Biochemist: The site on this target, a DUF3368 domain-containing protein from Cyanophyceae, includes an aromatic ring at the very end of the chain, a phenylalanine.

The target sequence is: MLIKRVIINSSPLIVLFKSKQTDLLPQLFDEILVPGAVWDEVTAGRKNDVAATGLMKVSWAQRIEMTEISPEVLAWDLGKGESAVLGLALKKPGFAVIIDDRAARRCAQSFGVVTMLF

The starting design, an 84-residue minibinder, is: SKAEEIIRMIERAAENGDNARILVFLLDIILKEIKSSKEARKVFKDIFNDEEFKNLLFDKLTYPEEFREEFKEKYDEIKKVLDQ

A model of the two together, with the target as the first chain:
């Protein structure tokens, strides 16, 4: 598989945890990065939320802190999670993004970032 | 093989009944793989020519109409690449 490194947004993570199919991520990909903003969004849920507790338990998700997001990404006025995903993708060549939002997809495409639509 | 793993993921998602988003995601992965690899194209050509596989994808799925169109578009795109 040519795509082995991904950065994933909140909604795809939540869907996969709630459907109990997160195990497909480490089966498909070698590196799975979760920006700090996305991590915080997923884990801000209630104590019994499957996605919040599940993300903290898995070994394959790498939390990555962002110090700056490119003004070019910020100009698209996306959500915080999407902005972090795309900001990180611009700093990490060879990573594709897993996103569900059409505006975020258009932003990624404008920068030549490979997208996997969820 | 990776192709076999992806096919098993598709079968699992189809059996679970409410995984249209996961199926579209898996088709998108297949599309990218076959655009980048002649070996992947060979493997998936045989799979996508199998009428039982087509029936699995289209006959077992109950999903919202917006996913039906996106799913079909992705499937047709895959077939177009495989038939080149």
């Amino acid at each position: 598989m040519l795509i082995k490194r991904v950065i994933i947004n909140s909604s795809p993570l939540i869907v996969l945890f709630k459907s109990k199919q997160t195990d497909l991520l480490p089966q498909l990909f070698d590196e799975i990065l979760v920006p700090g903003a996305v991590w915080d969004e997923v884990t801000a849920g209630r104590k019994n939320d499957v996605a919040a507790t599940g993300l903290m338990k898995v070994s394959w998700a790498q939390r990555i802190e962002m110090t700056e997001i490119s003004p070019e990404v910020l100009a698209w006025d996306l959500g915080k999670g999407e902005s972090a995903v795309l900001g990180l993708a611009l700093k990490k060549p060879g990573f594709a993004v897993i996103i569900d939002d059409r505006a975020a997809r258009r932003c990624a495409q404008s920068f030549g970032v490979v997208t996997m639509l969820f | 093989s990776k192709a076999e793993e992806i096919i098993r993921m598709i079968e699992r998602a189809a059996e679970n009944g409410d995984n249209a988003r996961i199926l579209v995601f898996l088709l998108d992965i297949i599309l990218k793989e076959i655009k980048s690899s002649k070996e992947a194209r060979k493997v998936f050509k045989d799979i996508f020519n199998d009428e039982e596989f087509k029936n699995l994808l289209f006959d077992k799925l109950t999903y919202p109409e917006e996913f039906r169109e996106e799913f079909k578009e992705k499937y047709d795109e895959i077939k177009k690449v495989l038939d080149q």

How do they meet?

Structural biologist: The binder's first helix lies along target L24, Q27 and L28. Its second helix reaches that terminal F118 and the strand leading to it, T115 to L117. All structures and changes in binding here are predictions, not measurements. Each mutant is built on the best design so far, the incumbent, and compared with it.

Biochemist: How do the binder edits E to H at position 5, L to M at 26 and I to A at 29 together alter the interaction?

Structural biologist: The predicted interaction is greatly diminished, with no reliable placement for the binder. Originally E5 grazes target Q27, L26 grazes target L28, and I29 rests on target M116. Alanine would remove much of that hydrophobic contact, but no edit can be singled out.

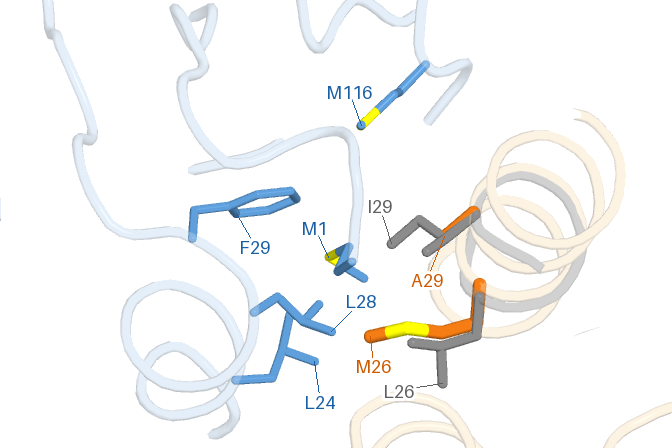
I29A and L26M, laid onto the earlier pose near target L28, F29 and M116, with old side chains gray, new ones orange and target residues blue. Here and below, any dashes link polar atoms that lie close in one sampled model; the text follows the consensus of the predictions, so the two can differ.

Biochemist: Rank M to L at position 9 against the incumbent.

Structural biologist: They look equivalent in predicted binding, so methionine stays. From helix 1, it covers target L24, Q27 and L28. Leucine keeps the leucine contacts and gives up Q27, which gains a hydrogen bond from binder R8. The hydrophobic part may be what counts.

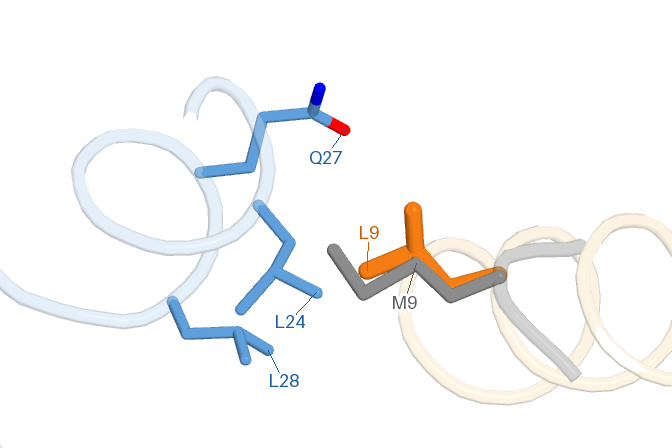
M9L beside target L24, Q27 and L28.

Biochemist: Will L to E at position 26 let the binder engage more strongly?

Structural biologist: No, far less strongly in the prediction, and its placement becomes uncertain. L26, in helix 2, only brushes target L28, so lost contact explains little. A charge here may disrupt the binder's own hydrophobic packing.

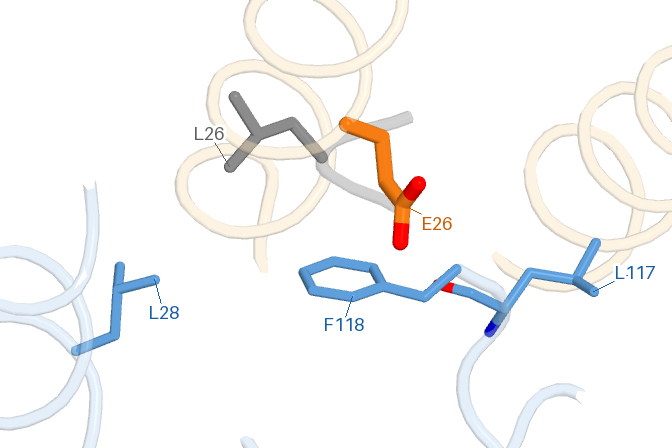
L26E with target L28, L117 and F118.

Biochemist: F to G at position 25: good or bad idea for binding?

Structural biologist: Bad; predicted binding drops sharply, and no dependable complex emerges. The ring in helix 2 nestles among target F29, I98, M116 and F118. Glycine would leave that hydrophobic pocket empty, and it also tends to destabilize helices.

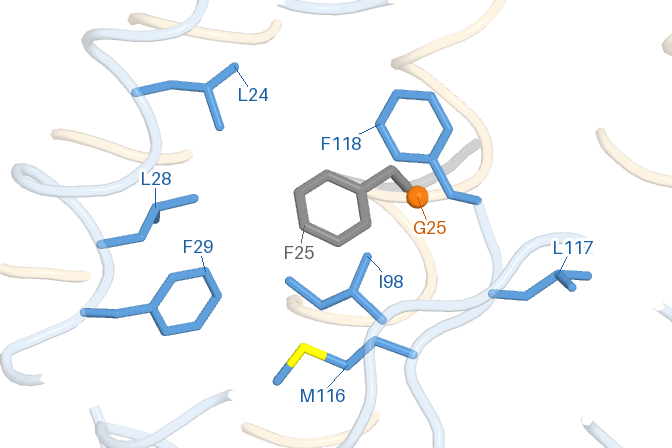
F25G, laid onto the earlier pose, among target F29, I98, M116 and F118.

Biochemist: Describe the change in affinity from F to L at position 71.

Structural biologist: Predicted affinity rises, making this mutant the incumbent. Neither residue, in helix 5, keeps steady contact with the target, and binder N19 even loses its hydrogen bond to target Q21. The contacts don't explain the gain; the binder's internal packing might.

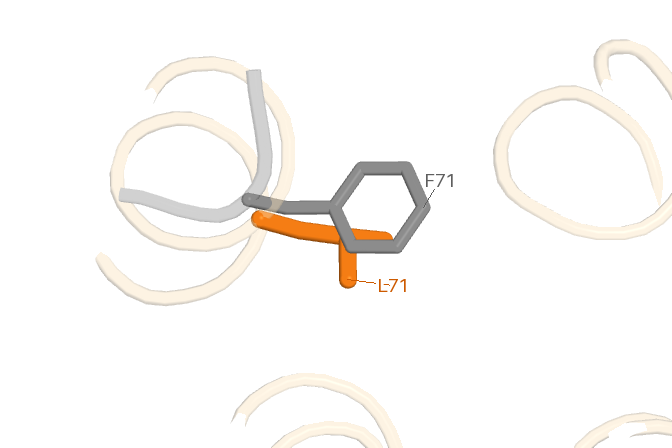
F71L, with no target residue near enough to be drawn.

Biochemist: Following E to L at position 33, how does the binder compare with the incumbent?

Structural biologist: It is predicted to bind comparably, so glutamate stays. In helix 2, E33 skims target L2, whereas leucine skims target M1. Binder V24 also picks up target L117. Such glancing contact probably buries too little of the leucine to help.

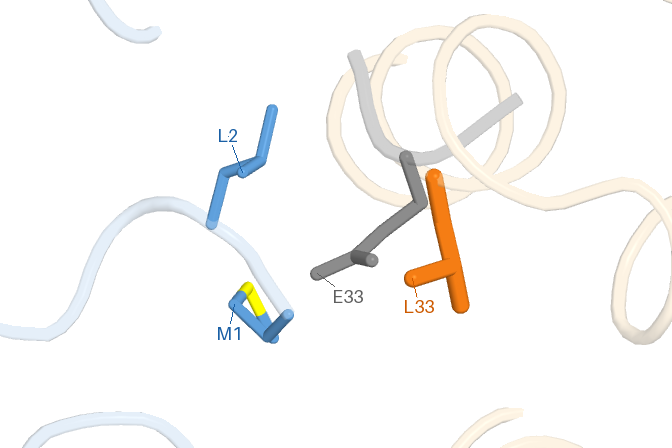
E33L near target M1 and L2.

Biochemist: What do E to T at position 5, I to A at 22 and E to L at 70 do to the interaction?

Structural biologist: It is much diminished in the prediction. I22, in helix 2, sits against target L16 and Q21, while alanine scarcely reaches Q21. New contacts, including T5 with target Q27 and L70 with target L117, don't rescue the mutant. I suspect the space left beside L16, though the edits aren't separated.

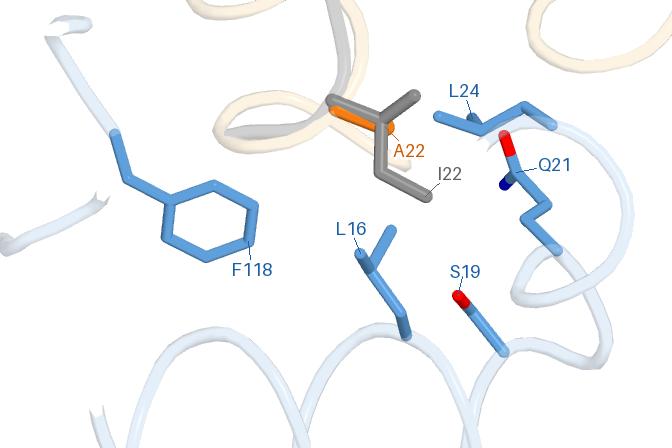
I22A near target L16, Q21 and L24.

Biochemist: Which binds more strongly, the incumbent or a mutant with K to R at position 2, R to S at 21 and K to H at 32?

Structural biologist: The mutant is predicted to be stronger, and all its edits carry forward. Like the lysine, R2 lies near the positive target K4, but it adds contact with target L2 and a hydrogen bond to the backbone of target L28. S21 still touches target F118. H32 preserves the lysine's contact with target I3 and its hydrogen bond to the backbone of target T115. Arginine's added contacts could help, but the credit belongs to the set.

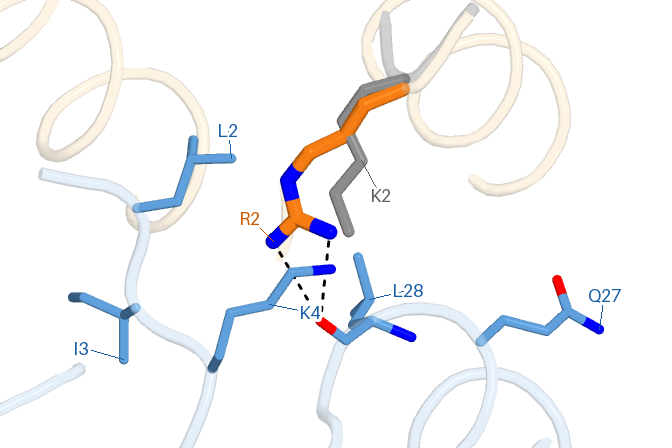
K2R near target L2, K4 and L28.

Biochemist: Will I to V at position 29 strengthen engagement?

Structural biologist: Yes, according to the prediction, and this becomes the incumbent. By now I29, in helix 2, leans on target L28, while valine meets both L28 and M116. Being a carbon smaller but still branched and hydrophobic, it may let the helix settle more snugly.

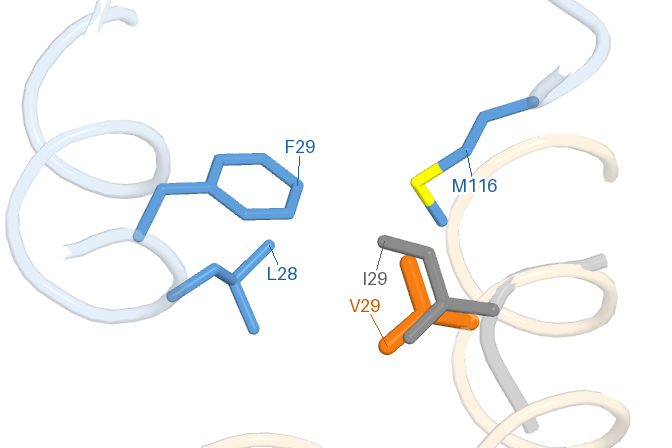
I29V with target L28, F29 and M116.

Biochemist: Is D to F at position 28 a good idea for binding?

Structural biologist: No, predicted binding drops steeply. D28, in helix 2, hydrogen-bonds to the backbone of target L117. Phenylalanine lies against target M116 and L117 but cannot make that bond. The strand's backbone apparently needs a polar partner, even between hydrophobic side chains.

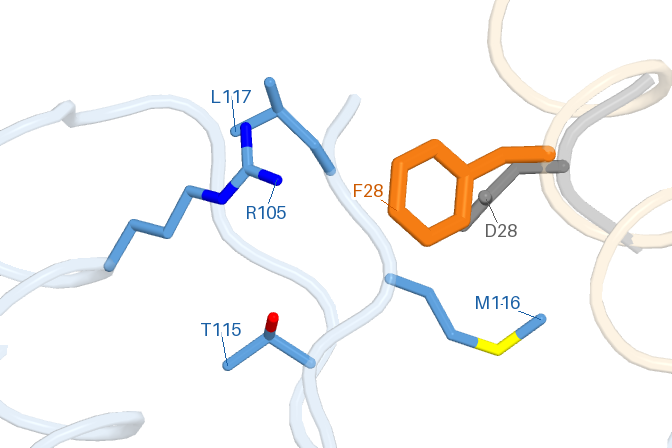
D28F beside target T115, M116 and L117.

Biochemist: What happens to affinity with R to N at position 2 and I to L at 22?

Structural biologist: Predicted affinity falls a long way. Asparagine merely brushes target K4, losing the arginine's packing and hydrogen bond at target L28. Leucine keeps target Q21 but trades V15 and L16 for L24. Binder R12 also loses its contact with Q21 and its bond to the backbone of target K20. Either edit could be responsible.

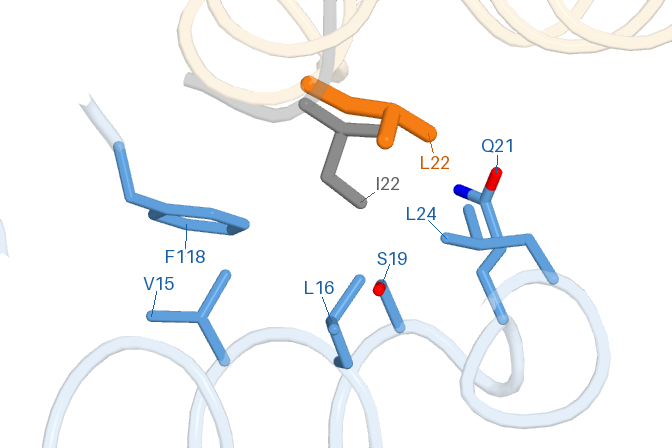
I22L among target V15, L16, Q21 and L24.

Biochemist: Following M to I at position 9, again with I to L at 22, how does the binder compare?

Structural biologist: It is predicted to bind far worse than the incumbent. I9 keeps target L24 but misses Q27 and L28. Binder L22 again abandons target V15 and L16, and binder R12 suffers the same losses. The repetition suggests that isoleucine's branching suits this spot, although leucine never appears there as a lone edit.

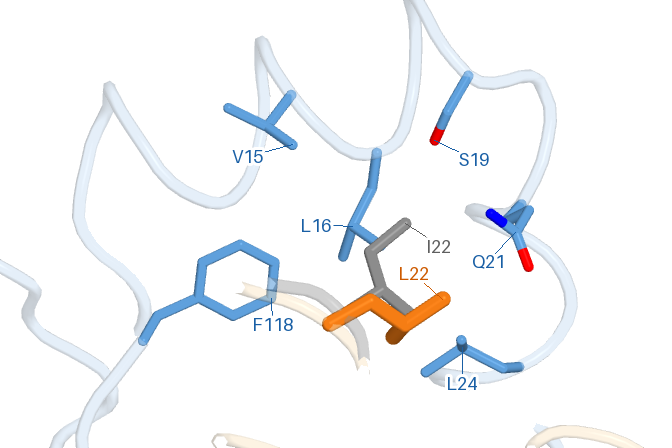
I22L in this mutant, with target V15, L16, Q21 and L24.

Biochemist: How do R to Y at position 2 and F to W at 25 alter the interaction?

Structural biologist: The modelled interaction is strongly diminished. Tyrosine only grazes target L28 and lacks the arginine's backbone bond. Tryptophan spreads to target L16, L24, L25 and L28 but loses M116. The larger ring may fit poorly despite touching more, or the missing arginine may account for the drop.

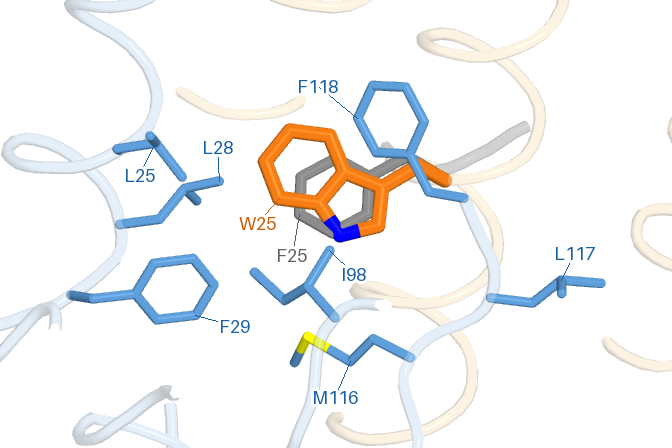
F25W among target L25, L28, F29, I98, M116 and F118.

Biochemist: Rank H to T at position 32 against the incumbent.

Structural biologist: The incumbent is predicted to bind much more strongly. Both residues touch target I3 from helix 2, though binder V29 loses target L28 in the mutant. That hardly explains so large a drop. Threonine is shorter than histidine or the original lysine, so reach may matter.

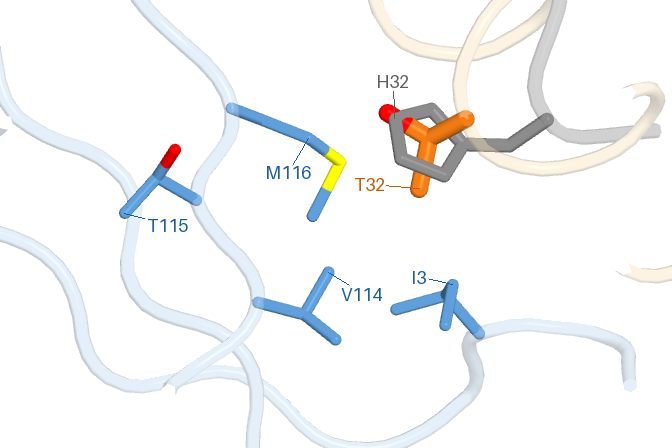
H32T near target I3, T115 and M116.

Biochemist: Will A to G at position 13 make the binder hold more strongly?

Structural biologist: No, less strongly in the prediction. Either residue only skims target Q21, but neighboring binder R12 loses its contact with that glutamine. Glycine may loosen this part of helix 1.

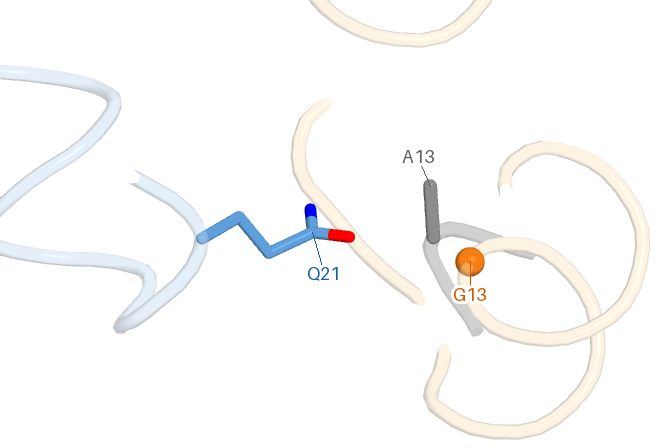
A13G near target Q21.

Biochemist: N to R at position 16 with E to P at 33: good or bad idea?

Structural biologist: Bad; predicted binding falls heavily. In the loop, N16 brushes target Q21, whereas arginine rests on it and hydrogen-bonds to the backbone of target S19. P33 keeps target L2 and adds M1. However, binder I6 loses target L28, and binder R12 loses K20 and Q21. Proline may distort helix 2, or the new arginine may displace R12.

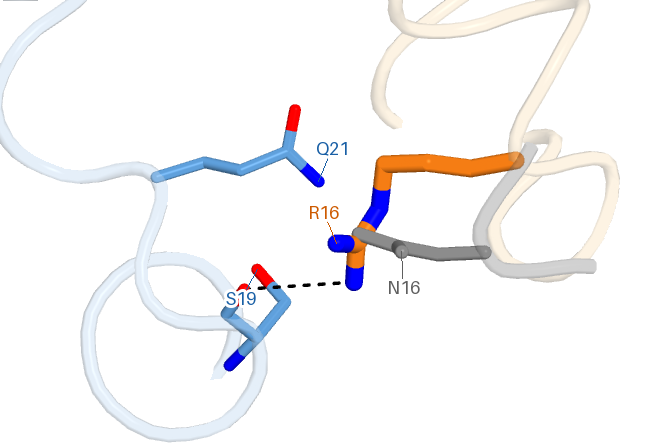
N16R beside target S19 and Q21.

Biochemist: Describe the change in affinity from G to V at position 17 with K to Q at 74.

Structural biologist: Predicted affinity rises, and the mutant becomes the incumbent. Loop position 17 has no lasting target contact either way. In helix 5, K74 scarcely meets target L117, while glutamine settles against it. Binder V24 and D28 also close on L117, and F25 gains target L28. An uncharged neighbor may suit L117 better, but the valine could contribute indirectly.

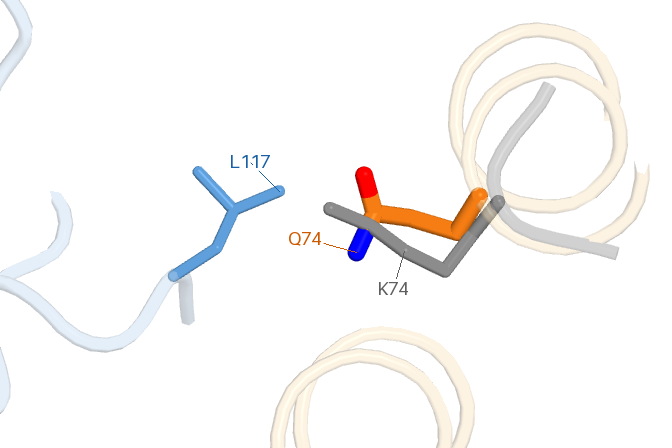
K74Q beside target L117.

Biochemist: Which design is best overall?

Structural biologist: That last mutant, with a confidently modelled interface and predicted binding far better than the start. It carries K to R at position 2, G to V at 17, R to S at 21, I to V at 29, K to H at 32, F to L at 71 and K to Q at 74.

Its sequence is: SRAEEIIRMIERAAENVDNASILVFLLDVILHEIKSSKEARKVFKDIFNDEEFKNLLFDKLTYPEEFREELKEQYDEIKKVLDQ

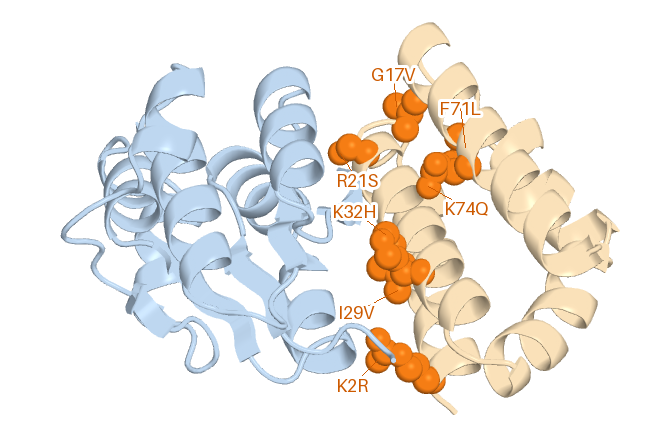
The final complex, with the target pale blue, the binder pale orange and side chains that differ from the start as orange spheres.

Biochemist: So what does this target want from a binder?

Structural biologist: The predictions favor a closely fitted hydrophobic center. Binder F25 fills the pocket of target L28, F29, I98, M116 and F118, with valine preferred over isoleucine at 29. Binder I6 and M9 cover target L28, and leucine also serves at 9. Binder I22 reaches target V15 and L16.

Around that center, they favor polar groups that meet the target's backbone: binder D28 at L117, H32 at T115, R2 at L28 and R12 at K20, with R12 also forming a salt bridge to target D23. Away from the interface, leucine is preferred at 71. The support for R2, I22 and Q74 comes from combined edits, and I6 and R12 are never varied.

They disfavor glycine at 13 or 25, glutamate at 26, phenylalanine at 28 and threonine at 32. Less certainly, they argue against alanine or leucine at 22, tryptophan at 25 and proline at 33.